The surface this antibody covers is mostly helical, with a few loop residues, and mixes leucines and other nonpolar side chains with many charged ones. It belongs to a MarR family winged helix-turn-helix transcriptional regulator from Bacillales. Every structure and binding effect described here is predicted, and none is measured.

The target sequence is: MDFDVNEYIKRSLGRKLGVSSRLFGNRMNRHFKENGLNVTPEQWRIFVNLRKDEGKTQNMIACATDKDEPSVSRLIDNMIKRNLVKRVPHPTDRRTNLIYLTEEGAQMQEDLINLALKTAAEATEGVNEQDLETCLRVLDKIIENLK

The starting binder, an antibody Fv, is: VH: EVQLVESGGGLIQPGGSLRLSCVVSGFTIDYYFMSWIRQAPGKGLEWVSVIATDGSTSYADSVKGRFTISRDSSQNTLYLQMNSLRAEDTAVYYCARHYYYFDAWGQGTLVTVSS VL: DIQMTQSPSPLSASVGDRVTITCQASQDIKDFLNWYQQKPGKAPKLLIHDASKLHAGVPSRFSGSGSGTDFTFTISSLQPEDIATYYCQQFRGSPWTFGGGTKVEIK

Modelled complex:
Amino acid sequence: MDFDVNEYIKRSLGRKLGVSSRLFGNRMNRHFKENGLNVTPEQWRIFVNLRKDEGKTQNMIACATDKDEPSVSRLIDNMIKRNLVKRVPHPTDRRTNLIYLTEEGAQMQEDLINLALKTAAEATEGVNEQDLETCLRVLDKIIENLK
Amino acid sequence: EVQLVESGGGLIQPGGSLRLSCVVSGFTIDYYFMSWIRQAPGKGLEWVSVIATDGSTSYADSVKGRFTISRDSSQNTLYLQMNSLRAEDTAVYYCARHYYYFDAWGQGTLVTVSS
Amino acid sequence: DIQMTQSPSPLSASVGDRVTITCQASQDIKDFLNWYQQKPGKAPKLLIHDASKLHAGVPSRFSGSGSGTDFTFTISSLQPEDIATYYCQQFRGSPWTFGGGTKVEIK
Repeated sequence: MDFDVNEYIKRSLGRKLGVSSRLFGNRMNRHFKENGLNVTPEQWRIFVNLRKDEGKTQNMIACATDKDEPSVSRLIDNMIKRNLVKRVPHPTDRRTNLIYLTEEGAQMQEDLINLALKTAAEATEGVNEQDLETCLRVLDKIIENLK
Repeated sequence: EVQLVESGGGLIQPGGSLRLSCVVSGFTIDYYFMSWIRQAPGKGLEWVSVIATDGSTSYADSVKGRFTISRDSSQNTLYLQMNSLRAEDTAVYYCARHYYYFDAWGQGTLVTVSS
Repeated sequence: DIQMTQSPSPLSASVGDRVTITCQASQDIKDFLNWYQQKPGKAPKLLIHDASKLHAGVPSRFSGSGSGTDFTFTISSLQPEDIATYYCQQFRGSPWTFGGGTKVEIK
């Protein structure tokens, strides 16, 4: 039984990407839970696009996260209830709101980022720097090719 | 081999400007957080500024509005533009790479702000 | 800002002594604490990250413990090459702040 080398590489790549993504996410979420941070994956994606000292419209957030505006609005509403973000009227367009992190939201964002970086360090333990840099360049190219 | 080499320090009068450079080798600057950390003579360490992997920046309150961190990916170089310098900015300035701990540091470059 | 208070500073001890340095944060930083060693005229060097995890290549006589606001750094048997200033540093939130440092000297 002979393997098609090209098909083997494609299957191996797709499986490795899928499994790696799931295991990384699982470990990261375990760190979140162990540190008392109750954040959904959808909220996490929004969190990384927000700042305390710079407001973004819900449309800007939707574009940055590849989500529709109703989905973003619902997630923002939930985050407001938790005092993680706030809506502030746009200074020149009174029908538009800007979304800011609260102080509590900014601290939670820093905790989440630190735990994501910790997860990345755990995932790459024993990987030399040249191999890691090559991996990142290859992944950047794969992302570019699939857009 | 990871190396970070700072340059551009020197003696300057209050109100002056300097630009520090940090040339890195052994890694691609874009894949790490890069910070400037300073140490006044005989004193402790103070974080100054960071540029994240996505290019976003943050500054210590003591330097906000006066200092600008930047990078040039094609030159693998980190910069710190320092304007409106004050005597309290006198320090050895280190560049450092990190994710959540500073795992590689340069040798430092001395900035002296004195009349 | 999260303030980090180190003690003692300075510290004198004999070769072979157990040396303990403490670091206190002004608010809860969980285990987001690192320890650095700085020898005169040199850049700092990472020893311990995440309060207790020994960085690669660091001798096992160095250790750290603690969480929340109170942390300790220990050299189990002081060696002549351990003469340096030691800094704690919190990584919970920017601005990332360092302790004032503890200069360790041989008696």

Binder residues carry H: for the heavy chain or L: for the light chain, and target residues have no prefix. Numbering runs sequentially along each chain. Each round applies one or more swaps to the incumbent, the best design so far. The first incumbent is the starting Fv, which cannot be placed reliably on the target.

Under L:D50T, in CDR-L2, the predicted affinity moves downward. The swap trades a negative charge for a small neutral side chain, but neither version has a dependable placement, so contacts cannot explain the loss. The starting design stays.

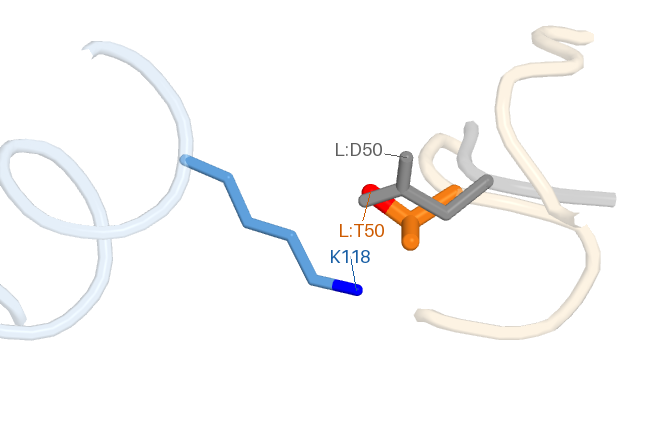
L:D50T is shown near target K118, with the old side chain gray, the new one orange and the target blue. These views use one predicted model apiece and draw its polar contacts as dashes; the text follows the consensus of the predictions, so the two can differ.

After H:Y31L, in CDR-H1, the binder is expected to bind more loosely. Leucine gives up tyrosine's aromatic ring and hydroxyl, though with the complex still uncertain, no particular contact can be blamed. The swap is dropped.

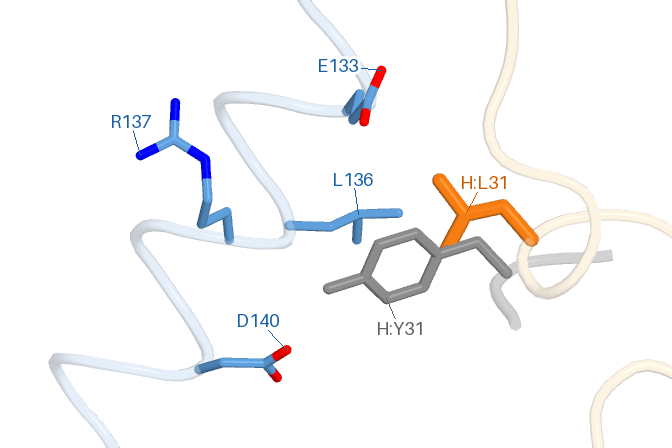
H:Y31L is shown with target E133, L136, R137 and D140.

H:F33Y + H:R97Y + H:Y100Q + L:S94G leaves the Fv a weaker binder in the prediction. These swaps span CDR-H1, CDR-H3 and CDR-L3, and their effects cannot be separated. No clear binding mode emerges, and none of them is kept.

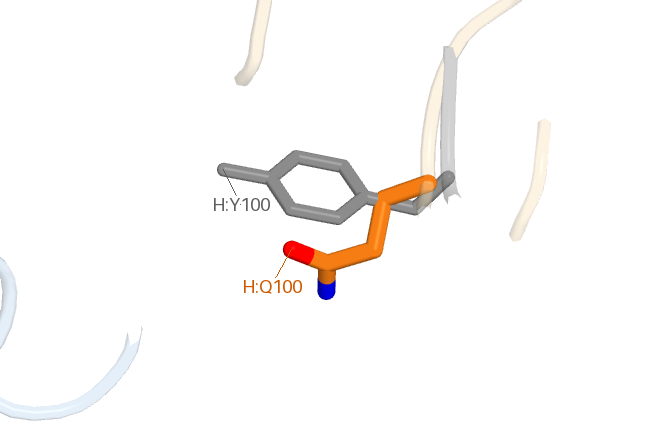
H:Y100Q is shown with the old binder laid onto the new pose and no target residue near enough to draw.

Under H:S56T + L:F32L + L:D50T + L:S94P, the computed affinity falls. The set includes L:D50T, already unfavorable alone, but the others may contribute, and the placement remains too uncertain to say how. The starting design is still the incumbent.

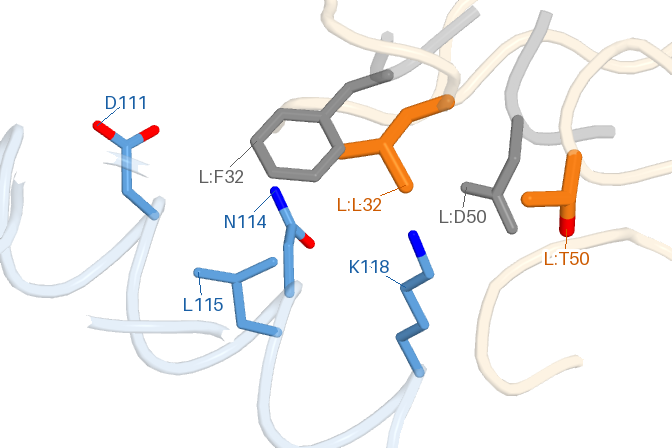
L:F32L and L:D50T are shown with target D111, N114, L115 and K118.

After H:Y101L, in CDR-H3, the binder is predicted to bind tighter. The Fv now takes a defined position on the target, yet the leucine itself makes no consistent contact. A smaller side chain may let the loop settle, although the contacts do not establish this. The variant becomes the incumbent.

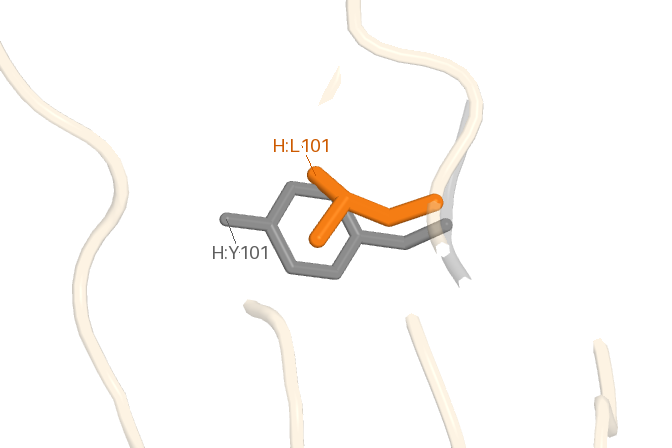
H:Y101L is shown with no target residue close enough to draw.

H:Y31W leaves the Fv a far weaker binder, as modelled. In the incumbent, this CDR-H1 tyrosine lies against E133, L136, R137 and D140 and hydrogen bonds to D140. With tryptophan, the whole placement becomes uncertain again. Both tryptophan and the earlier leucine lack the hydroxyl and differ in shape, which suggests that the site suits a single ring with a polar tip. Tyrosine stays.

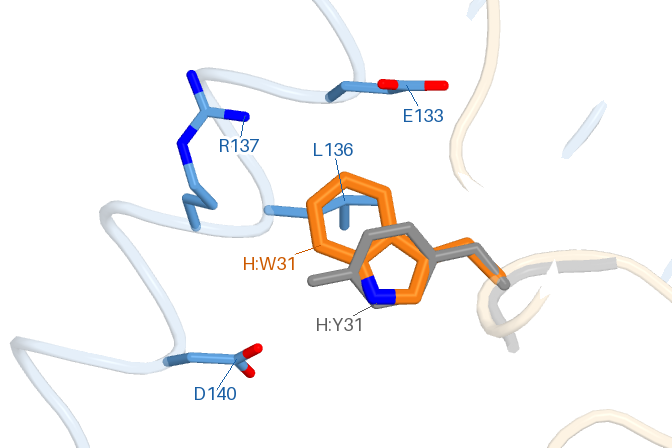
H:Y31W is shown with target E133, L136, R137 and D140.

Under H:F102R, in CDR-H3, the predicted affinity moves sharply upward. The phenylalanine has no lasting contact, whereas arginine hydrogen bonds to the backbone of T124 and V127, forms a salt bridge with E129 and rests on L132. Next door, H:L101 gains contact with A121. Backbone carbonyls near the end of a helix often lack partners, so a side chain that can donate hydrogen bonds plausibly has much to gain here. The swap is carried forward.

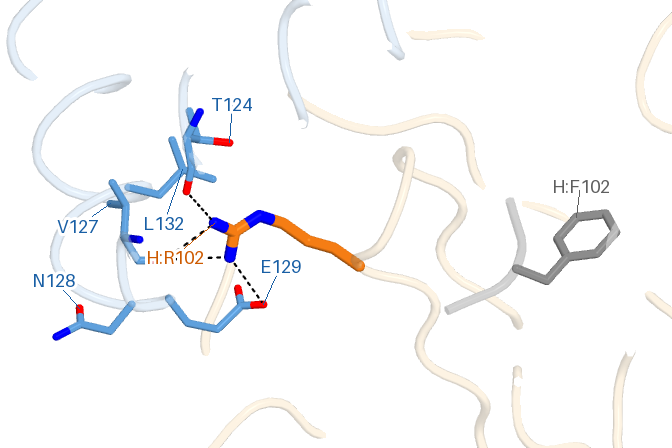
H:F102R is shown with target T124, V127, N128, E129 and L132, the old binder laid onto the new pose.

After L:F91H, in CDR-L3, the binder is expected to bind about as before. The backbone hydrogen bond to N114 persists, while the ring's packing on N114 gives way to a side-chain hydrogen bond. H:Y100 also loses contact with A121. Gains and losses appear to cancel, and the incumbent stands.

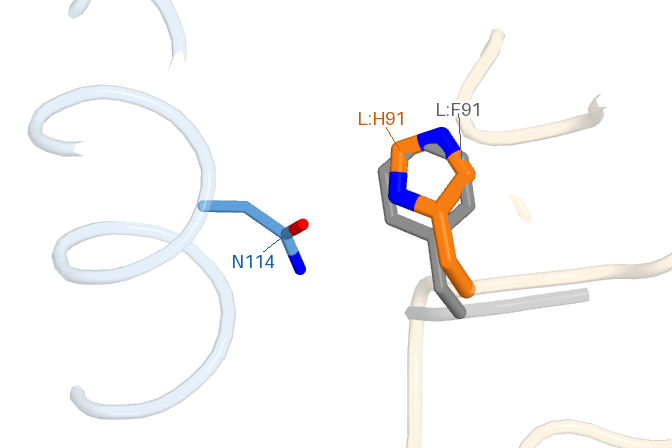
L:F91H is shown with target N114.

H:T28P + H:R97S leaves the Fv a much weaker binder by prediction. In CDR-H1, H:T28 hydrogen bonds to E133 through both backbone and side chain, and in CDR-H3, H:R97 forms a salt bridge with E129. Proline has neither a backbone NH nor a hydroxyl, and serine is short and uncharged. The variant has no reliable placement and is discarded, though either swap could be responsible.

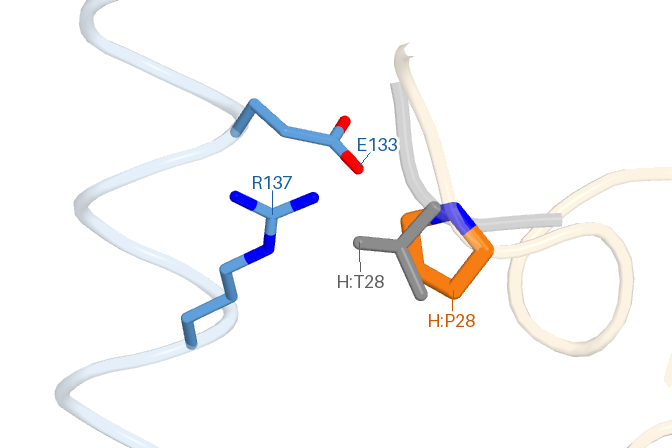
H:T28P is shown with target E133 and R137.

Under H:Y100H, the computed affinity hardly moves. This CDR-H3 tyrosine lies across L117, K118 and A121, and the smaller histidine reaches only L117 and K118. The contact with A121 thus seems dispensable from this position. The incumbent is unchanged.

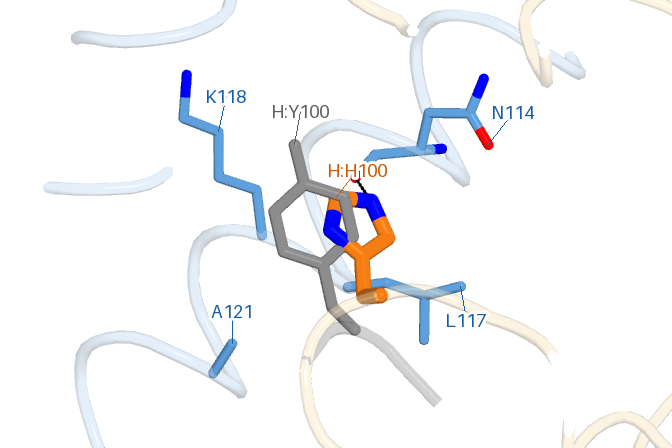
H:Y100H is shown with target N114, L117, K118 and A121.

After H:S56R + L:F91Y, the binder is predicted to hold about as well as before. In CDR-H2, the serine only grazes R51. Arginine leans on R51 and hydrogen bonds to Q109 and the backbone of L50, but it also brings two positive charges together. L:Y91 keeps the backbone bond to N114 while losing the packing there. These costs may offset the new bonds, and neither swap is kept.

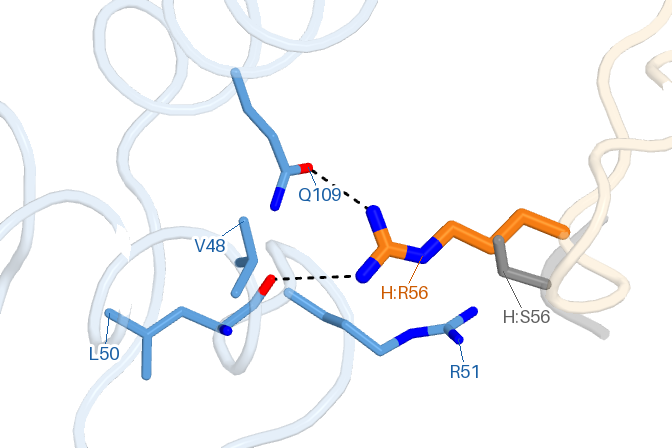
H:S56R is shown with target V48, L50, R51 and Q109.

H:D30S + H:Y99N + H:Y100K + L:K30R leaves the Fv a stronger binder in the prediction. In CDR-L1, L:R30 retains lysine's hydrogen bond to the N35 backbone and adds packing and a salt bridge with D111. In CDR-H3, H:K100 covers L117, K118 and A121 as tyrosine does, presumably with its long aliphatic stem, while H:N99 gives up contact with L117 and A120. Neither H:D30 nor H:S30, in CDR-H1, engages the target steadily.

Elsewhere, H:Y31 gains packing on R137 and H:L101 on E125, and L:K53 is no longer close to the like charge of K118. H:R102 adds a hydrogen bond to T124 but loses its salt bridge with E129. The new pairing with D111 is a plausible contributor, but no swap is isolated. All four enter the incumbent.

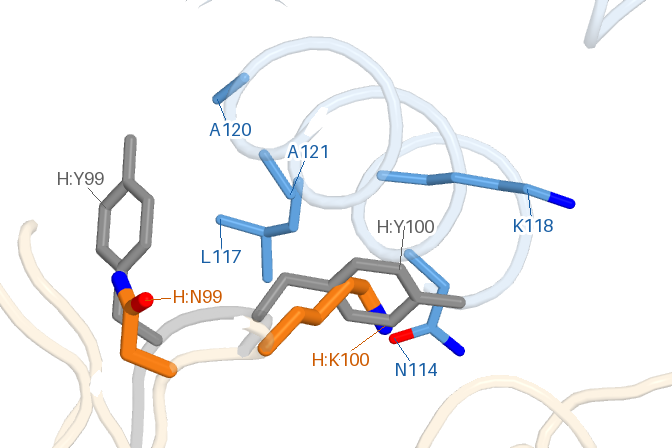
H:Y100K and H:Y99N are shown with target N114, L117, K118, A120 and A121.

Under H:H98I + L:S94R, the modelled affinity rises. In CDR-L3, the serine only brushes E110, whereas the longer, positive arginine lies against it and forms a salt bridge. The CDR-H3 position makes no regular contact as either histidine or isoleucine. The charge pair is the visible explanation, although an effect of isoleucine on loop shape cannot be excluded. Both swaps are kept.

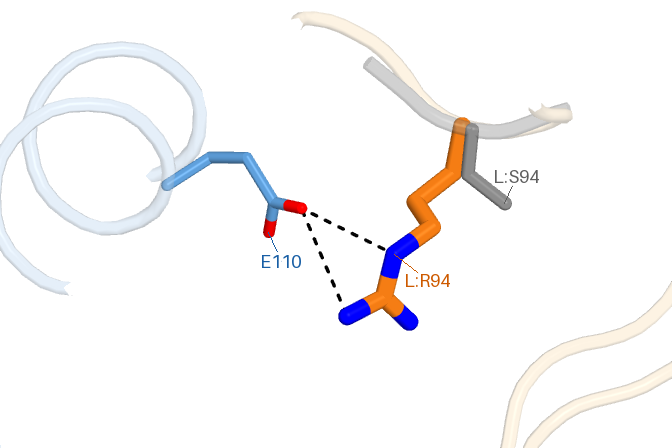
L:S94R is shown with target E110.

After L:F32T, in CDR-L1, the binder is expected to bind more loosely. The phenylalanine ring spans D111, N114 and L115, while threonine reaches only N114. L:R30 also loses its packing on D111, and L:F91 its packing on N114. A new hydrogen bond from H:K100 to N114 apparently fails to compensate, and the swap is dropped.

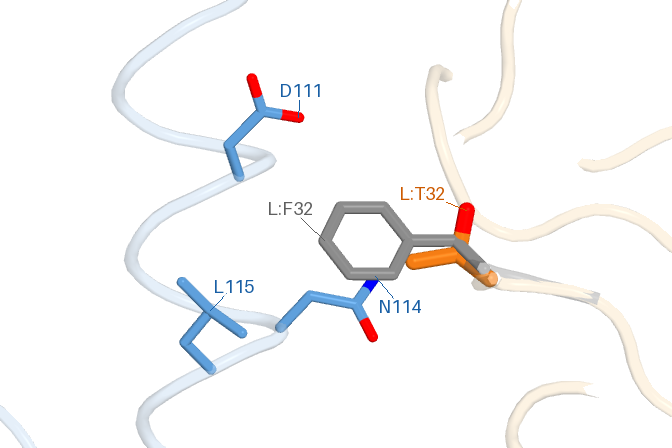
L:F32T is shown with target D111, N114 and L115.

L:F32L leaves the Fv a weaker binder, as computed. Leucine, too, touches only N114. Although L:W96 gains a hydrogen bond to E110, L:R30 loses its bond to the N35 backbone, and packing is lost between H:F33 and L117 and between L:F91 and N114. Taken with the threonine result, this suggests that hydrophobicity is not enough and that a broad ring both covers the helix and supports its neighbors. Phenylalanine stays.

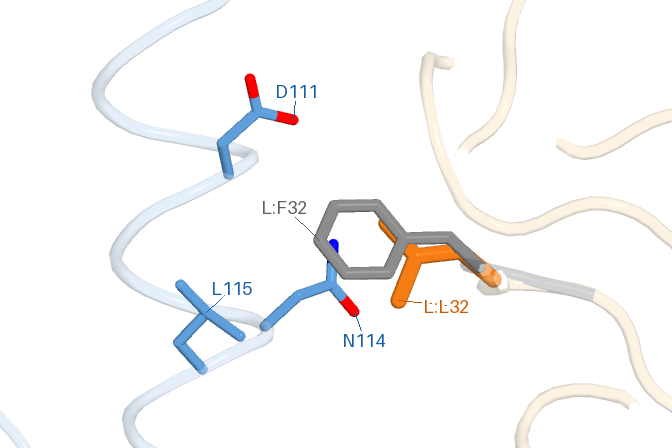
L:F32L is shown with target D111, N114 and L115.

Under H:F33L + H:R102Y, the predicted affinity stays about level. In CDR-H1, leucine only skims L117, where phenylalanine packs. H:Y102 loses arginine's bonds to T124 but keeps the bond to the V127 backbone and the contacts with E129 and L132. Nearby, the H:G26 backbone gains a bond to Q130, H:L101 shifts from E125 to T124, and H:V2 leaves E129. Tyrosine and arginine can both donate a side-chain hydrogen bond, unlike the original H:F102, so that ability may matter more than charge. Neither swap is adopted.

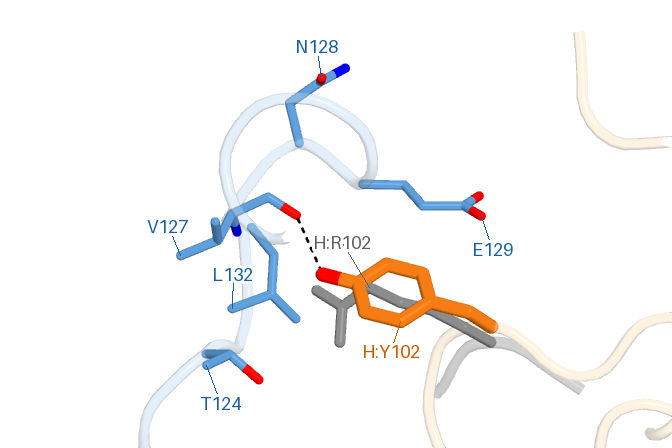
H:R102Y is shown with target T124, V127, N128, E129 and L132.

The best design overall carries H:D30S + H:H98I + H:Y99N + H:Y100K + H:Y101L + H:F102R + L:K30R + L:S94R. It is predicted to bind far better than the start, with a confidently modelled interface.

Its sequence is: VH: EVQLVESGGGLIQPGGSLRLSCVVSGFTISYYFMSWIRQAPGKGLEWVSVIATDGSTSYADSVKGRFTISRDSSQNTLYLQMNSLRAEDTAVYYCARINKLRDAWGQGTLVTVSS VL: DIQMTQSPSPLSASVGDRVTITCQASQDIRDFLNWYQQKPGKAPKLLIHDASKLHAGVPSRFSGSGSGTDFTFTISSLQPEDIATYYCQQFRGRPWTFGGGTKVEIK

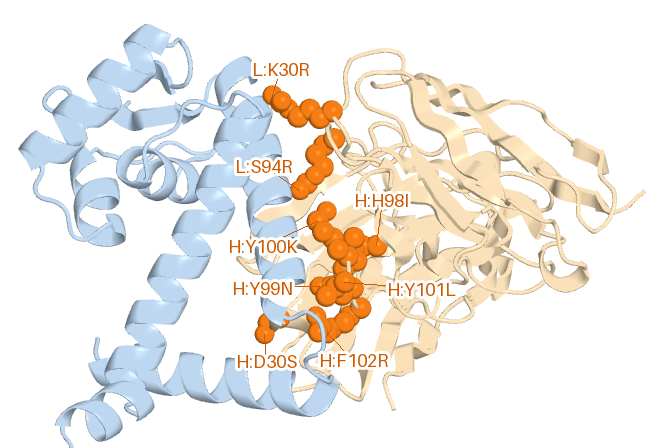
The whole final complex is shown with the target pale blue, the binder pale orange and the side chains that differ from the start as orange spheres.

On this target, the predictions favor hydrogen bond donors and positive charges facing the acidic residues, with aromatic rings lying on the helices. In the heavy chain, that means tyrosine at H:31 against the stretch from E133 to D140, and a long donor at H:102, arginine or perhaps tyrosine, reaching the V127 backbone. H:T28 and H:R97, tested only together, are worth preserving for E133 and E129. H:100 is more tolerant, since tyrosine, histidine and lysine all cover L117 and K118.

In the light chain, the predictions favor phenylalanine at L:32 over D111, N114 and L115. Arginines at L:30 and L:94, each introduced alongside other swaps, join L:R92 at the acidic patch of E110 and D111. The target's basic residues take the opposite charge, with H:D54 meeting R51 and L:D31 meeting K118.

The predictions argue against shrinking L:F32, replacing H:Y31 with leucine or tryptophan, or removing H:T28 and H:R97 together. They also show no gain from the variant that adds contacts while setting another positive charge beside R51.